# Reading a Two-Helix Binder on a MoaD/ThiS Family Protein

Our target is a MoaD/ThiS family protein from an unclassified Phenylobacterium, possibly one domain of a longer chain: MTSDSVDLAEPPRARAGAIARVLFFGRLADLFGRSMSVIIPAEGCAVSDLRIRIAATVEGGAEALGQPGVRVAVDQLMACGDPWVSPGQDVAFLPAFSGG

Against it we place a minibinder of 65 residues, and this is where it starts: MSRGERRALEMLEEILKNAVEDGLTIRILELIANVAIEDTGYPKSPFKAIMNKHKAIKEEKDRLQ

Modelled complex:
Amino acid sequence: MTSDSVDLAEPPRARAGAIARVLFFGRLADLFGRSMSVIIPAEGCAVSDLRIRIAATVEGGAEALGQPGVRVAVDQLMACGDPWVSPGQDVAFLPAFSGG
Amino acid sequence: MSRGERRALEMLEEILKNAVEDGLTIRILELIANVAIEDTGYPKSPFKAIMNKHKAIKEEKDRLQ
Repeated sequence: MTSDSVDLAEPPRARAGAIARVLFFGRLADLFGRSMSVIIPAEGCAVSDLRIRIAATVEGGAEALGQPGVRVAVDQLMACGDPWVSPGQDVAFLPAFSGG
Repeated sequence: MSRGERRALEMLEEILKNAVEDGLTIRILELIANVAIEDTGYPKSPFKAIMNKHKAIKEEKDRLQ
């Protein structure tokens, strides 16, 4: 399994409860892995801030997440606009289906 | 069936399989399938068949807990 091991028993670098779990599907999973744990502020952050953090983890990440047709669901609800993400919530990125 | 339609159906199959494994709700499975239909413009029936297959799998997993 991949890099989601940072969420438990980490010494002073990680803070309990200040993590969003991010799921990736399709071609996004090929690039980012099926999941990652992302450290976020204790008060949360907007999805747009989360995208920036995720995009920085992989070469080409910003282009991949910014493609038209990529969708986001926060805590099992498809996102409209730029919703808030709180620690402990799941965020899912869905790839564009249309190649043309 | 075109190559593009086959590819889109294969993508939906894989995505819904993984979504069920990851515990996403039936509501999200439906939204994902509807996005695939809307974004591609291909005939709905094959996409809905894939959706209904994975909804049934999710319903069975929920019952078994």

Every structure and every outcome here comes from a computer model's prediction; no assay has measured any of this binding.

Where does the binder sit? It covers a patch of target strands carrying L23, F25, R71, A73, D90, A92 and L94, together with loop residues R34, Q76, L77 and M78 and the chain's end, from P95 to G100. Much of this is greasy, but R34 and R71 add positive charge. The binder answers with two helices and the loop between them. On helix 1, M11, L12 and I15 lie against the target's F97, while E21 and D22 pair with its R34. The loop's L24 covers L23 and F25. On helix 2, I28 touches Q76, V35 and A36 meet F97, and D39 pairs with R71.

Each candidate below changes the incumbent, meaning the best design so far.

## L24Y + I28W + E38V

What does L24Y + I28W + E38V do to binding? It is predicted to strengthen it, by a large margin, so all three changes are carried forward.

In the loop, Y24 keeps the contacts L24 had, with the target's L23 and F25. Early in helix 2, I28 touches only Q76, whereas W28 also reaches L23, A73 and A92. Further along that helix, E38 comes only marginally near R71, and V38 has no lasting contact. The broad aromatic ring of W28 probably helps by covering more nonpolar surface, though the three changes arrive together and none can claim the gain.

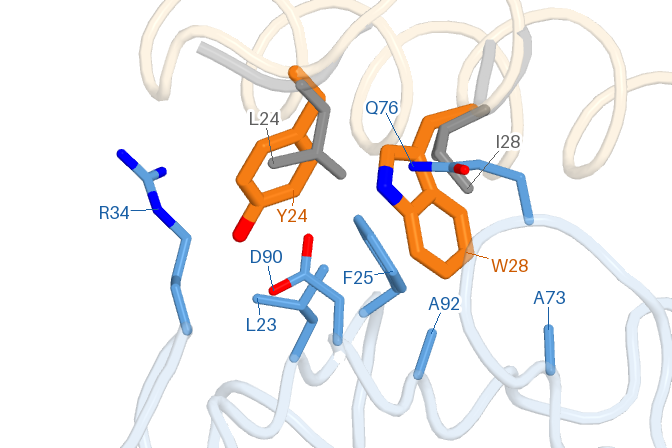
Close-up of I28W and L24Y, old side chains gray and new ones orange, with target residues including L23, F25, A73, Q76 and A92 in blue. Only one of the repeated predictions is pictured each time, with dashes for its possible hydrogen bonds; the text goes by what most predictions agree on, which may be fewer bonds.

## L31Y + I32V + A36I

Does the L31Y + I32V + A36I variant bind the target more or less avidly than the incumbent? Far less avidly, by prediction, so the incumbent stays.

All three positions are on helix 2. L31 touches A73, Q76, L77 and M78 on the target; Y31 keeps only M78. I32 rests on F25 and L94, and V32 loses F25. I36 still meets F97, as A36 does. One plausible reason is that valine, being smaller than isoleucine, fills less of the space beside F25, but the trio cannot be split.

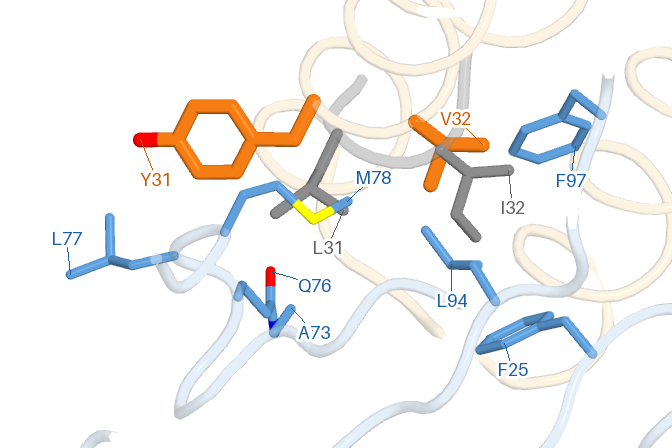
Close-up of L31Y and I32V, with target residues including F25, A73, L77, M78 and L94.

## M11Q + I15M + N18Y

What is the binding outcome of M11Q + I15M + N18Y? A predicted reduction, and the incumbent is kept.

These changes run along helix 1. Q11 gives up M11's contact with the target's P95 but hydrogen-bonds to the backbone of A96. M15 keeps F25, P95 and F97 while losing G26. N18 hydrogen-bonds to R34; Y18 still touches R34 without that bond. Losing this polar link may contribute, since tyrosine's bulk does not replace it here, but no single change can be blamed.

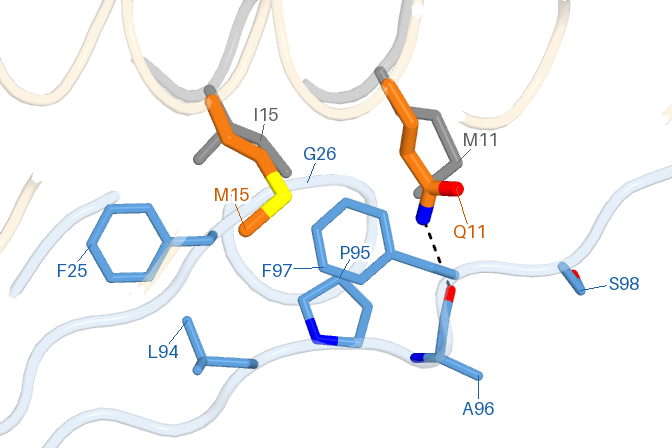
Close-up of I15M and M11Q, with target residues including F25, G26, P95, A96 and F97.

## A8R + W28Y + D39E

Is the A8R + W28Y + D39E variant predicted to improve on the incumbent? No, it is a step backward, and none of it is carried forward.

On helix 1, A8 only grazes the target's F97, while R8 packs against it and hydrogen-bonds to its backbone. On helix 2, Y28 keeps W28's contacts with L23, Q76 and A92 but loses A73. E39 preserves D39's salt bridge with R71, yet loses its hydrogen bonds to the backbone of F97 and S98. Tyrosine's smaller ring system may simply cover less surface, though the other two changes could matter as well.

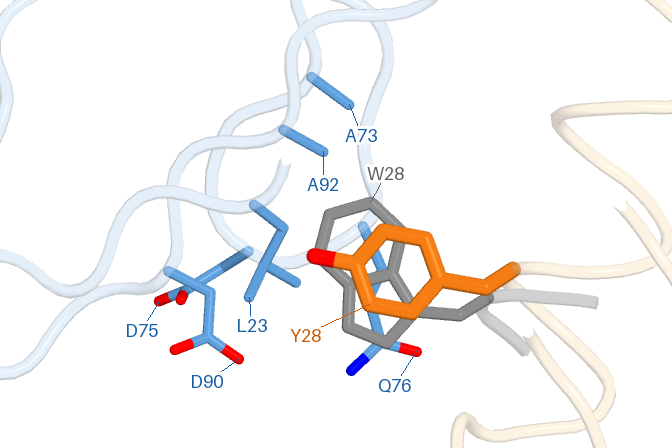
Close-up of W28Y, with target residues including L23, A73, Q76 and A92.

## A36K

What does A36K do to binding? It is predicted to weaken it severely, so A36 remains.

A36 sits on helix 2 against the target's F97. With K36, the model settles on no trustworthy placement, so there are no new contacts to read. Lysine is both longer than alanine and charged, and either property could be unwelcome beside a phenylalanine. This time the change stands alone, so the predicted loss belongs to it.

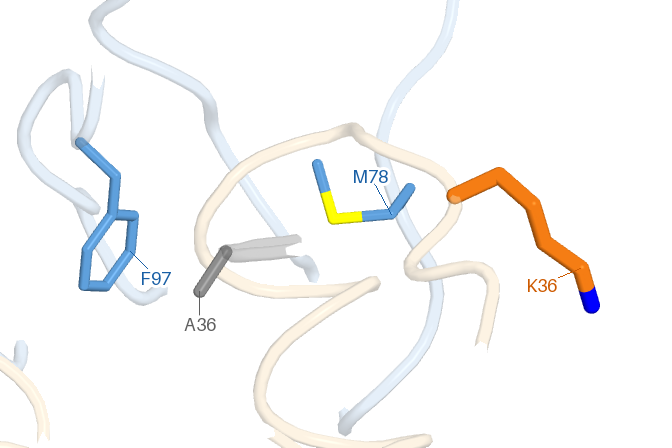
Close-up of A36K laid onto the earlier design's pose, with target residues M78 and F97.

## A8I + D22Q + I32V

Would the A8I + D22Q + I32V variant bind more or less avidly? Much less avidly, the model predicts, and the incumbent holds its place.

On helix 1, I8 gains a firmer contact with the target's F97. Near that helix's end, D22 forms a salt bridge with R34; Q22 touches R34 but carries no charge to pair with it. On helix 2, V32 again keeps L94 and loses F25. The lost charge pairing is a reasonable suspect, but so is the smaller side chain at 32, and the candidate does not separate them.

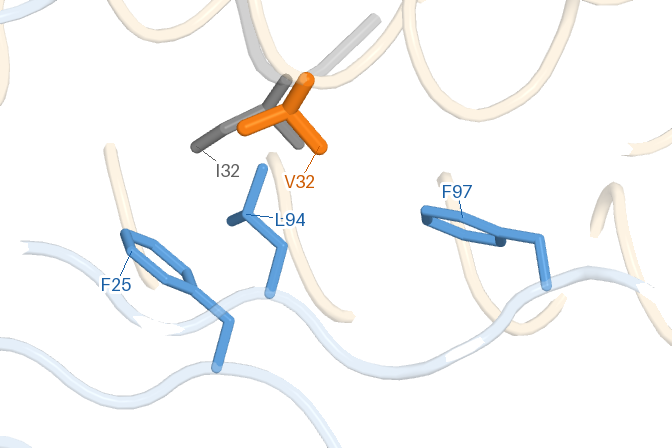
Close-up of I32V, with target residues F25, L94 and F97.

## Y24L

What is the binding outcome of Y24L? A predicted improvement, plain in size, and L24 is carried forward.

This restores the loop residue of the starting design while W28 and V38 remain. L24 covers the same two target residues as Y24, L23 and F25. Nearby, T25 gains a hydrogen bond to Q76 and W28 gains contact with D75. Leucine is wholly nonpolar, which may suit these greasy neighbors better than tyrosine with its polar hydroxyl.

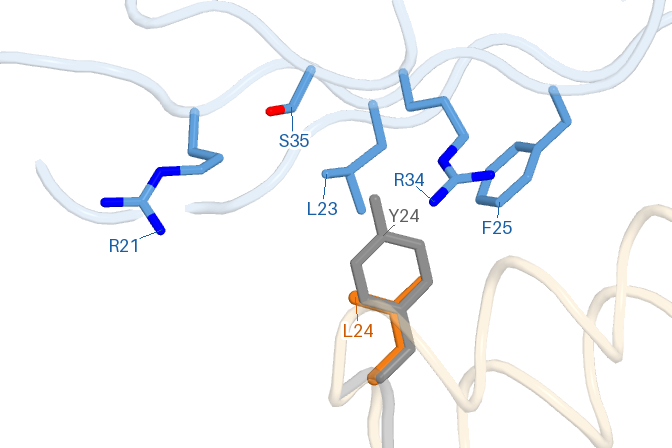
Close-up of Y24L, with target residues including L23, F25 and R34.

## T40V

Is the T40V variant predicted to be an improvement on the incumbent? No, the two are roughly equal, and T40 stays.

Position 40 is on helix 2, facing the target's tail. T40 touches F97; V40 touches F97 and S98. The two side chains are similar in size, which may be why exchanging threonine's hydroxyl for a methyl group changes so little.

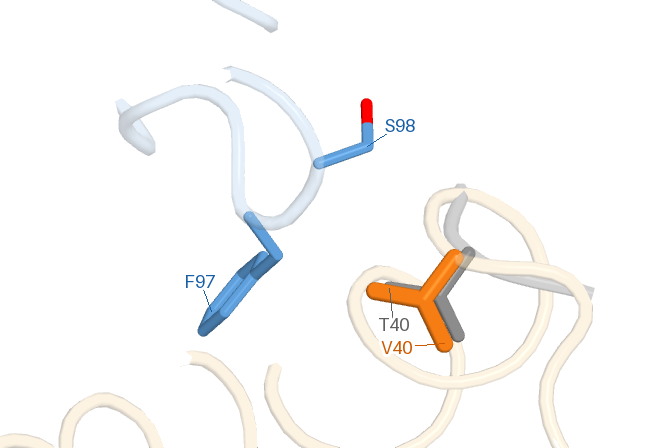
Close-up of T40V, with target residues F97 and S98.

## L24Y + I32L + A36L

What does L24Y + I32L + A36L do to binding? It is predicted to weaken it greatly, and the incumbent is retained.

In the incumbent, L24 covers the target's L23 and F25, I32 rests on F25 and L94, and A36 meets F97. The model gives no dependable placement for the variant, so what Y24, L32 and L36 would touch is unknown. Leucine is much larger than alanine, so crowding at position 36 is possible, but the contacts cannot confirm it or assign the loss.

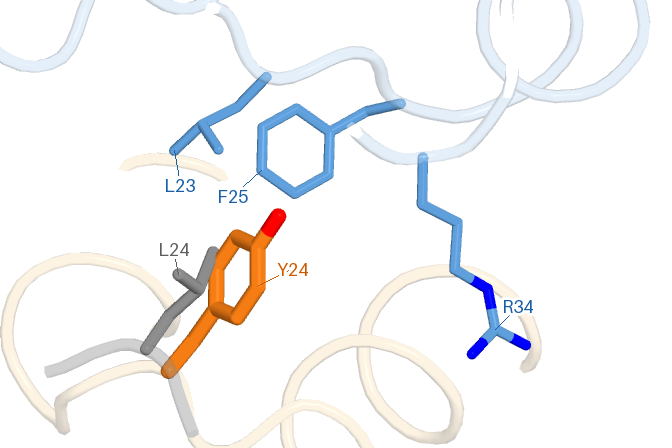
Close-up of L24Y, with target residues L23, F25 and R34.

## M11I

Does the M11I variant bind more or less avidly than the incumbent? Less avidly, by prediction, so M11 is kept.

On helix 1, M11 touches the target's P95 and F97, and I11 retains only F97. On helix 2, D39 also loses its contact and hydrogen bonds with the tail at F97 and S98. Isoleucine is shorter than methionine, so it may reach less far across this surface, and it has no polar group to offer in exchange.

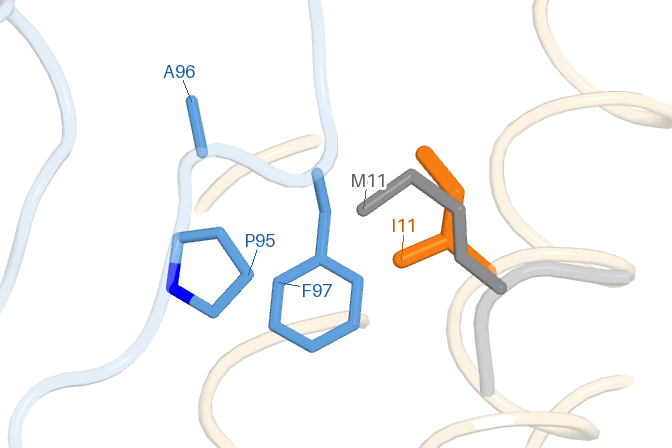
Close-up of M11I, with target residues P95, A96 and F97.

## A8K

What is the binding outcome of A8K? No meaningful shift is predicted, and A8 stays.

K8, on helix 1, packs against the target's F97 and hydrogen-bonds to its backbone, where A8 hardly made contact. Meanwhile D39 on helix 2 gives up its own hydrogen bonds to the backbone of F97 and S98. One set of polar contacts may be offsetting the other.

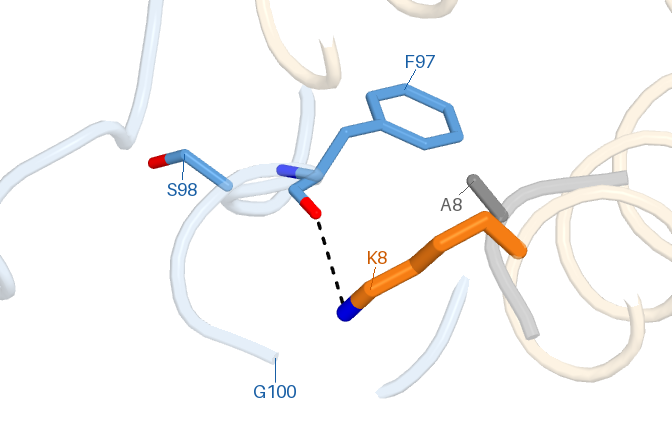
Close-up of A8K, with target residues F97, S98 and G100.

## L12M + R27E + D39E

Is the L12M + R27E + D39E variant predicted to beat the incumbent? No, it comes out roughly equal, and the incumbent stays.

On helix 1, M12 keeps L12's contact with the target's F97. At the start of helix 2, E27 touches Q76 just as the binder's R27 does. E39 holds the salt bridge with R71 but loses the hydrogen bonds to the tail's backbone. Keeping the negative charge opposite R71 may help the trio hold level, although gains and losses could also be canceling.

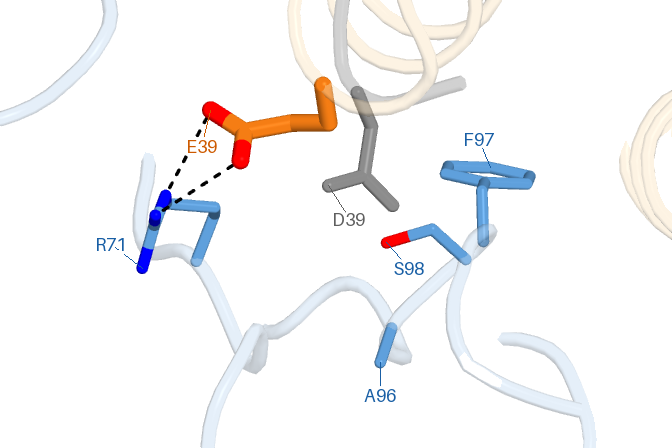
Close-up of D39E, with target residues R71, A96, F97 and S98.

## D39R

What does D39R do to binding? Nothing notable: it is predicted to hold steady, and D39 remains.

This seems surprising. On helix 2, D39 has a salt bridge with the target's R71 and hydrogen bonds to the backbone of F97 and S98. R39 instead places like charge near R71. The binder's Y42 does gain contact with G99, but the contacts do not really explain why so little is lost.

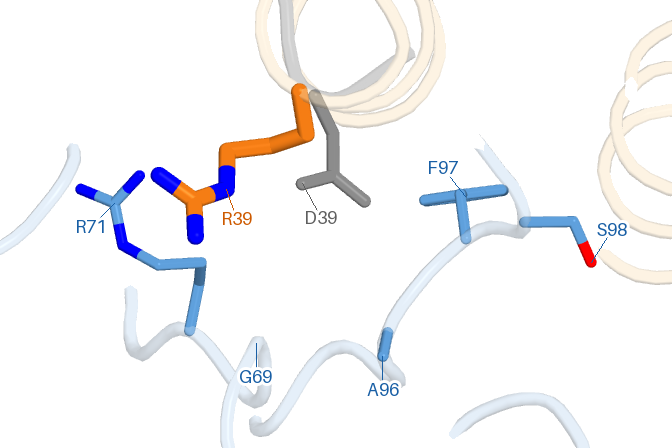
Close-up of D39R, with target residues including R71, F97 and S98.

## L12Y + N18E + A36M

Would the L12Y + N18E + A36M variant bind more or less avidly? Far less avidly, the model predicts, and the incumbent is unchanged.

On helix 1, Y12 still meets the target's F97, while E18 exchanges N18's hydrogen bond with R34 for one to the backbone of G26. On helix 2, M36 touches L94 as well as F97, but I15 and V35 both lose F97. Methionine's extra bulk may be disturbing its neighbors, though the other changes may share the blame.

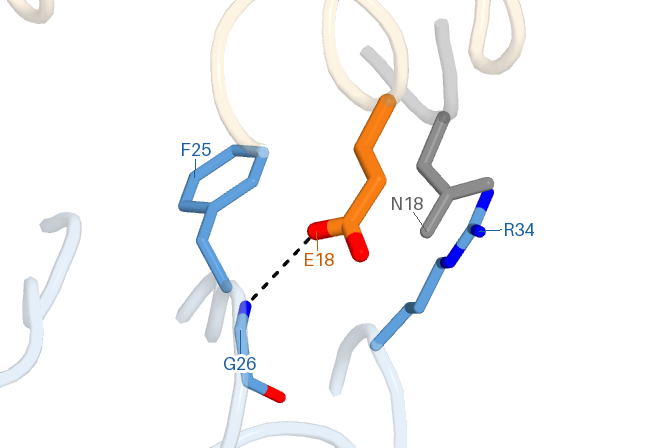
Close-up of N18E, with target residues F25, G26 and R34.

## M11R

What is the binding outcome of M11R? No meaningful shift is predicted, and M11 stays.

R11, on helix 1, loses P95 and sits near the target's R27, a like charge. It keeps F97 and hydrogen-bonds to the backbone of the tail from F97 through G100. Those new polar links may repay what the nonpolar methionine provided.

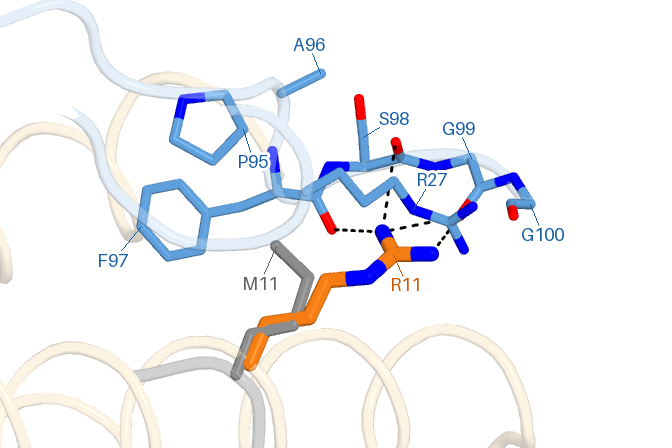
Close-up of M11R, with target residues including R27, P95, F97, S98, G99 and G100.

## V35I

Is the V35I variant predicted to be an improvement? No, it is a step backward, and V35 is kept.

On helix 2, V35 touches the target's M78, L94 and F97. I35 loses L94 and gains R71, while L31 loses A73 and M78. Isoleucine is only slightly larger, but that may be enough to unsettle a close fit.

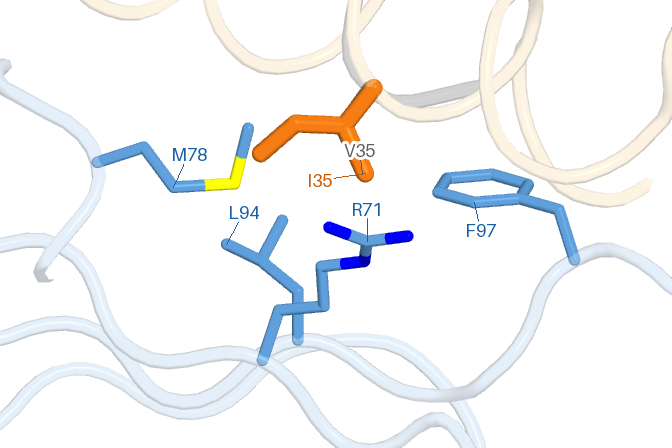
Close-up of V35I, with target residues R71, M78, L94 and F97.

## The design that remains

The overall best is the incumbent set by Y24L. It differs from the starting design by I28W + E38V, and is predicted to bind far better: MSRGERRALEMLEEILKNAVEDGLTIRWLELIANVAIVDTGYPKSPFKAIMNKHKAIKEEKDRLQ

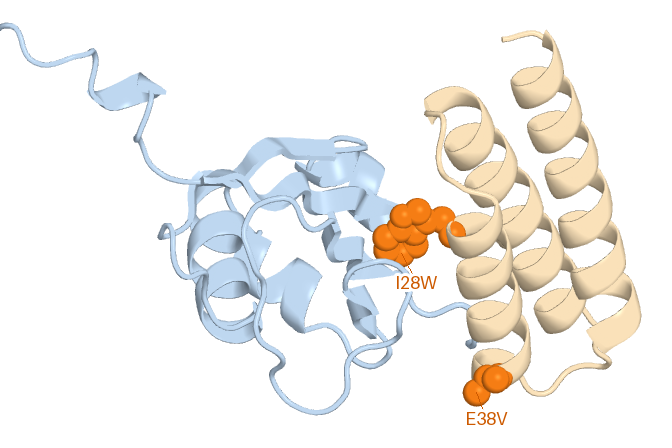
The whole final complex, target pale blue and binder pale orange, with the side chains that differ from the start shown as orange spheres.

## What this target wants from a binder

What do the predictions favor? First, a broad aromatic at 28, over L23, A73 and A92. W28 is the likeliest source of the gain, but it was never tested apart from E38V. Beside it, they favor leucine over tyrosine at 24.

Next, they favor a close nonpolar fit along helix 2. Position 36 should stay small: lysine alone is predicted to be very costly, and every candidate with a larger residue there fares far worse, though those came in company. V35 is preferred to isoleucine. I32 and L31 look worth keeping, with less certainty, because their replacements were never isolated.

Around the tail there is more freedom. Position 11 accepts methionine or arginine but not isoleucine; 8 accepts alanine or lysine; 40 accepts threonine or valine. D39 makes attractive contacts with R71 and the tail, yet arginine is predicted to serve about as well, so a visible salt bridge is no proof of importance.

Finally, keep N18, E21 and D22 facing R34 as a cautious default. Changes at 18 and 22 appeared only in losing combinations, and E21 was never changed. Avoid, above all, bulk at 36 and lost nonpolar cover around F25 and L94.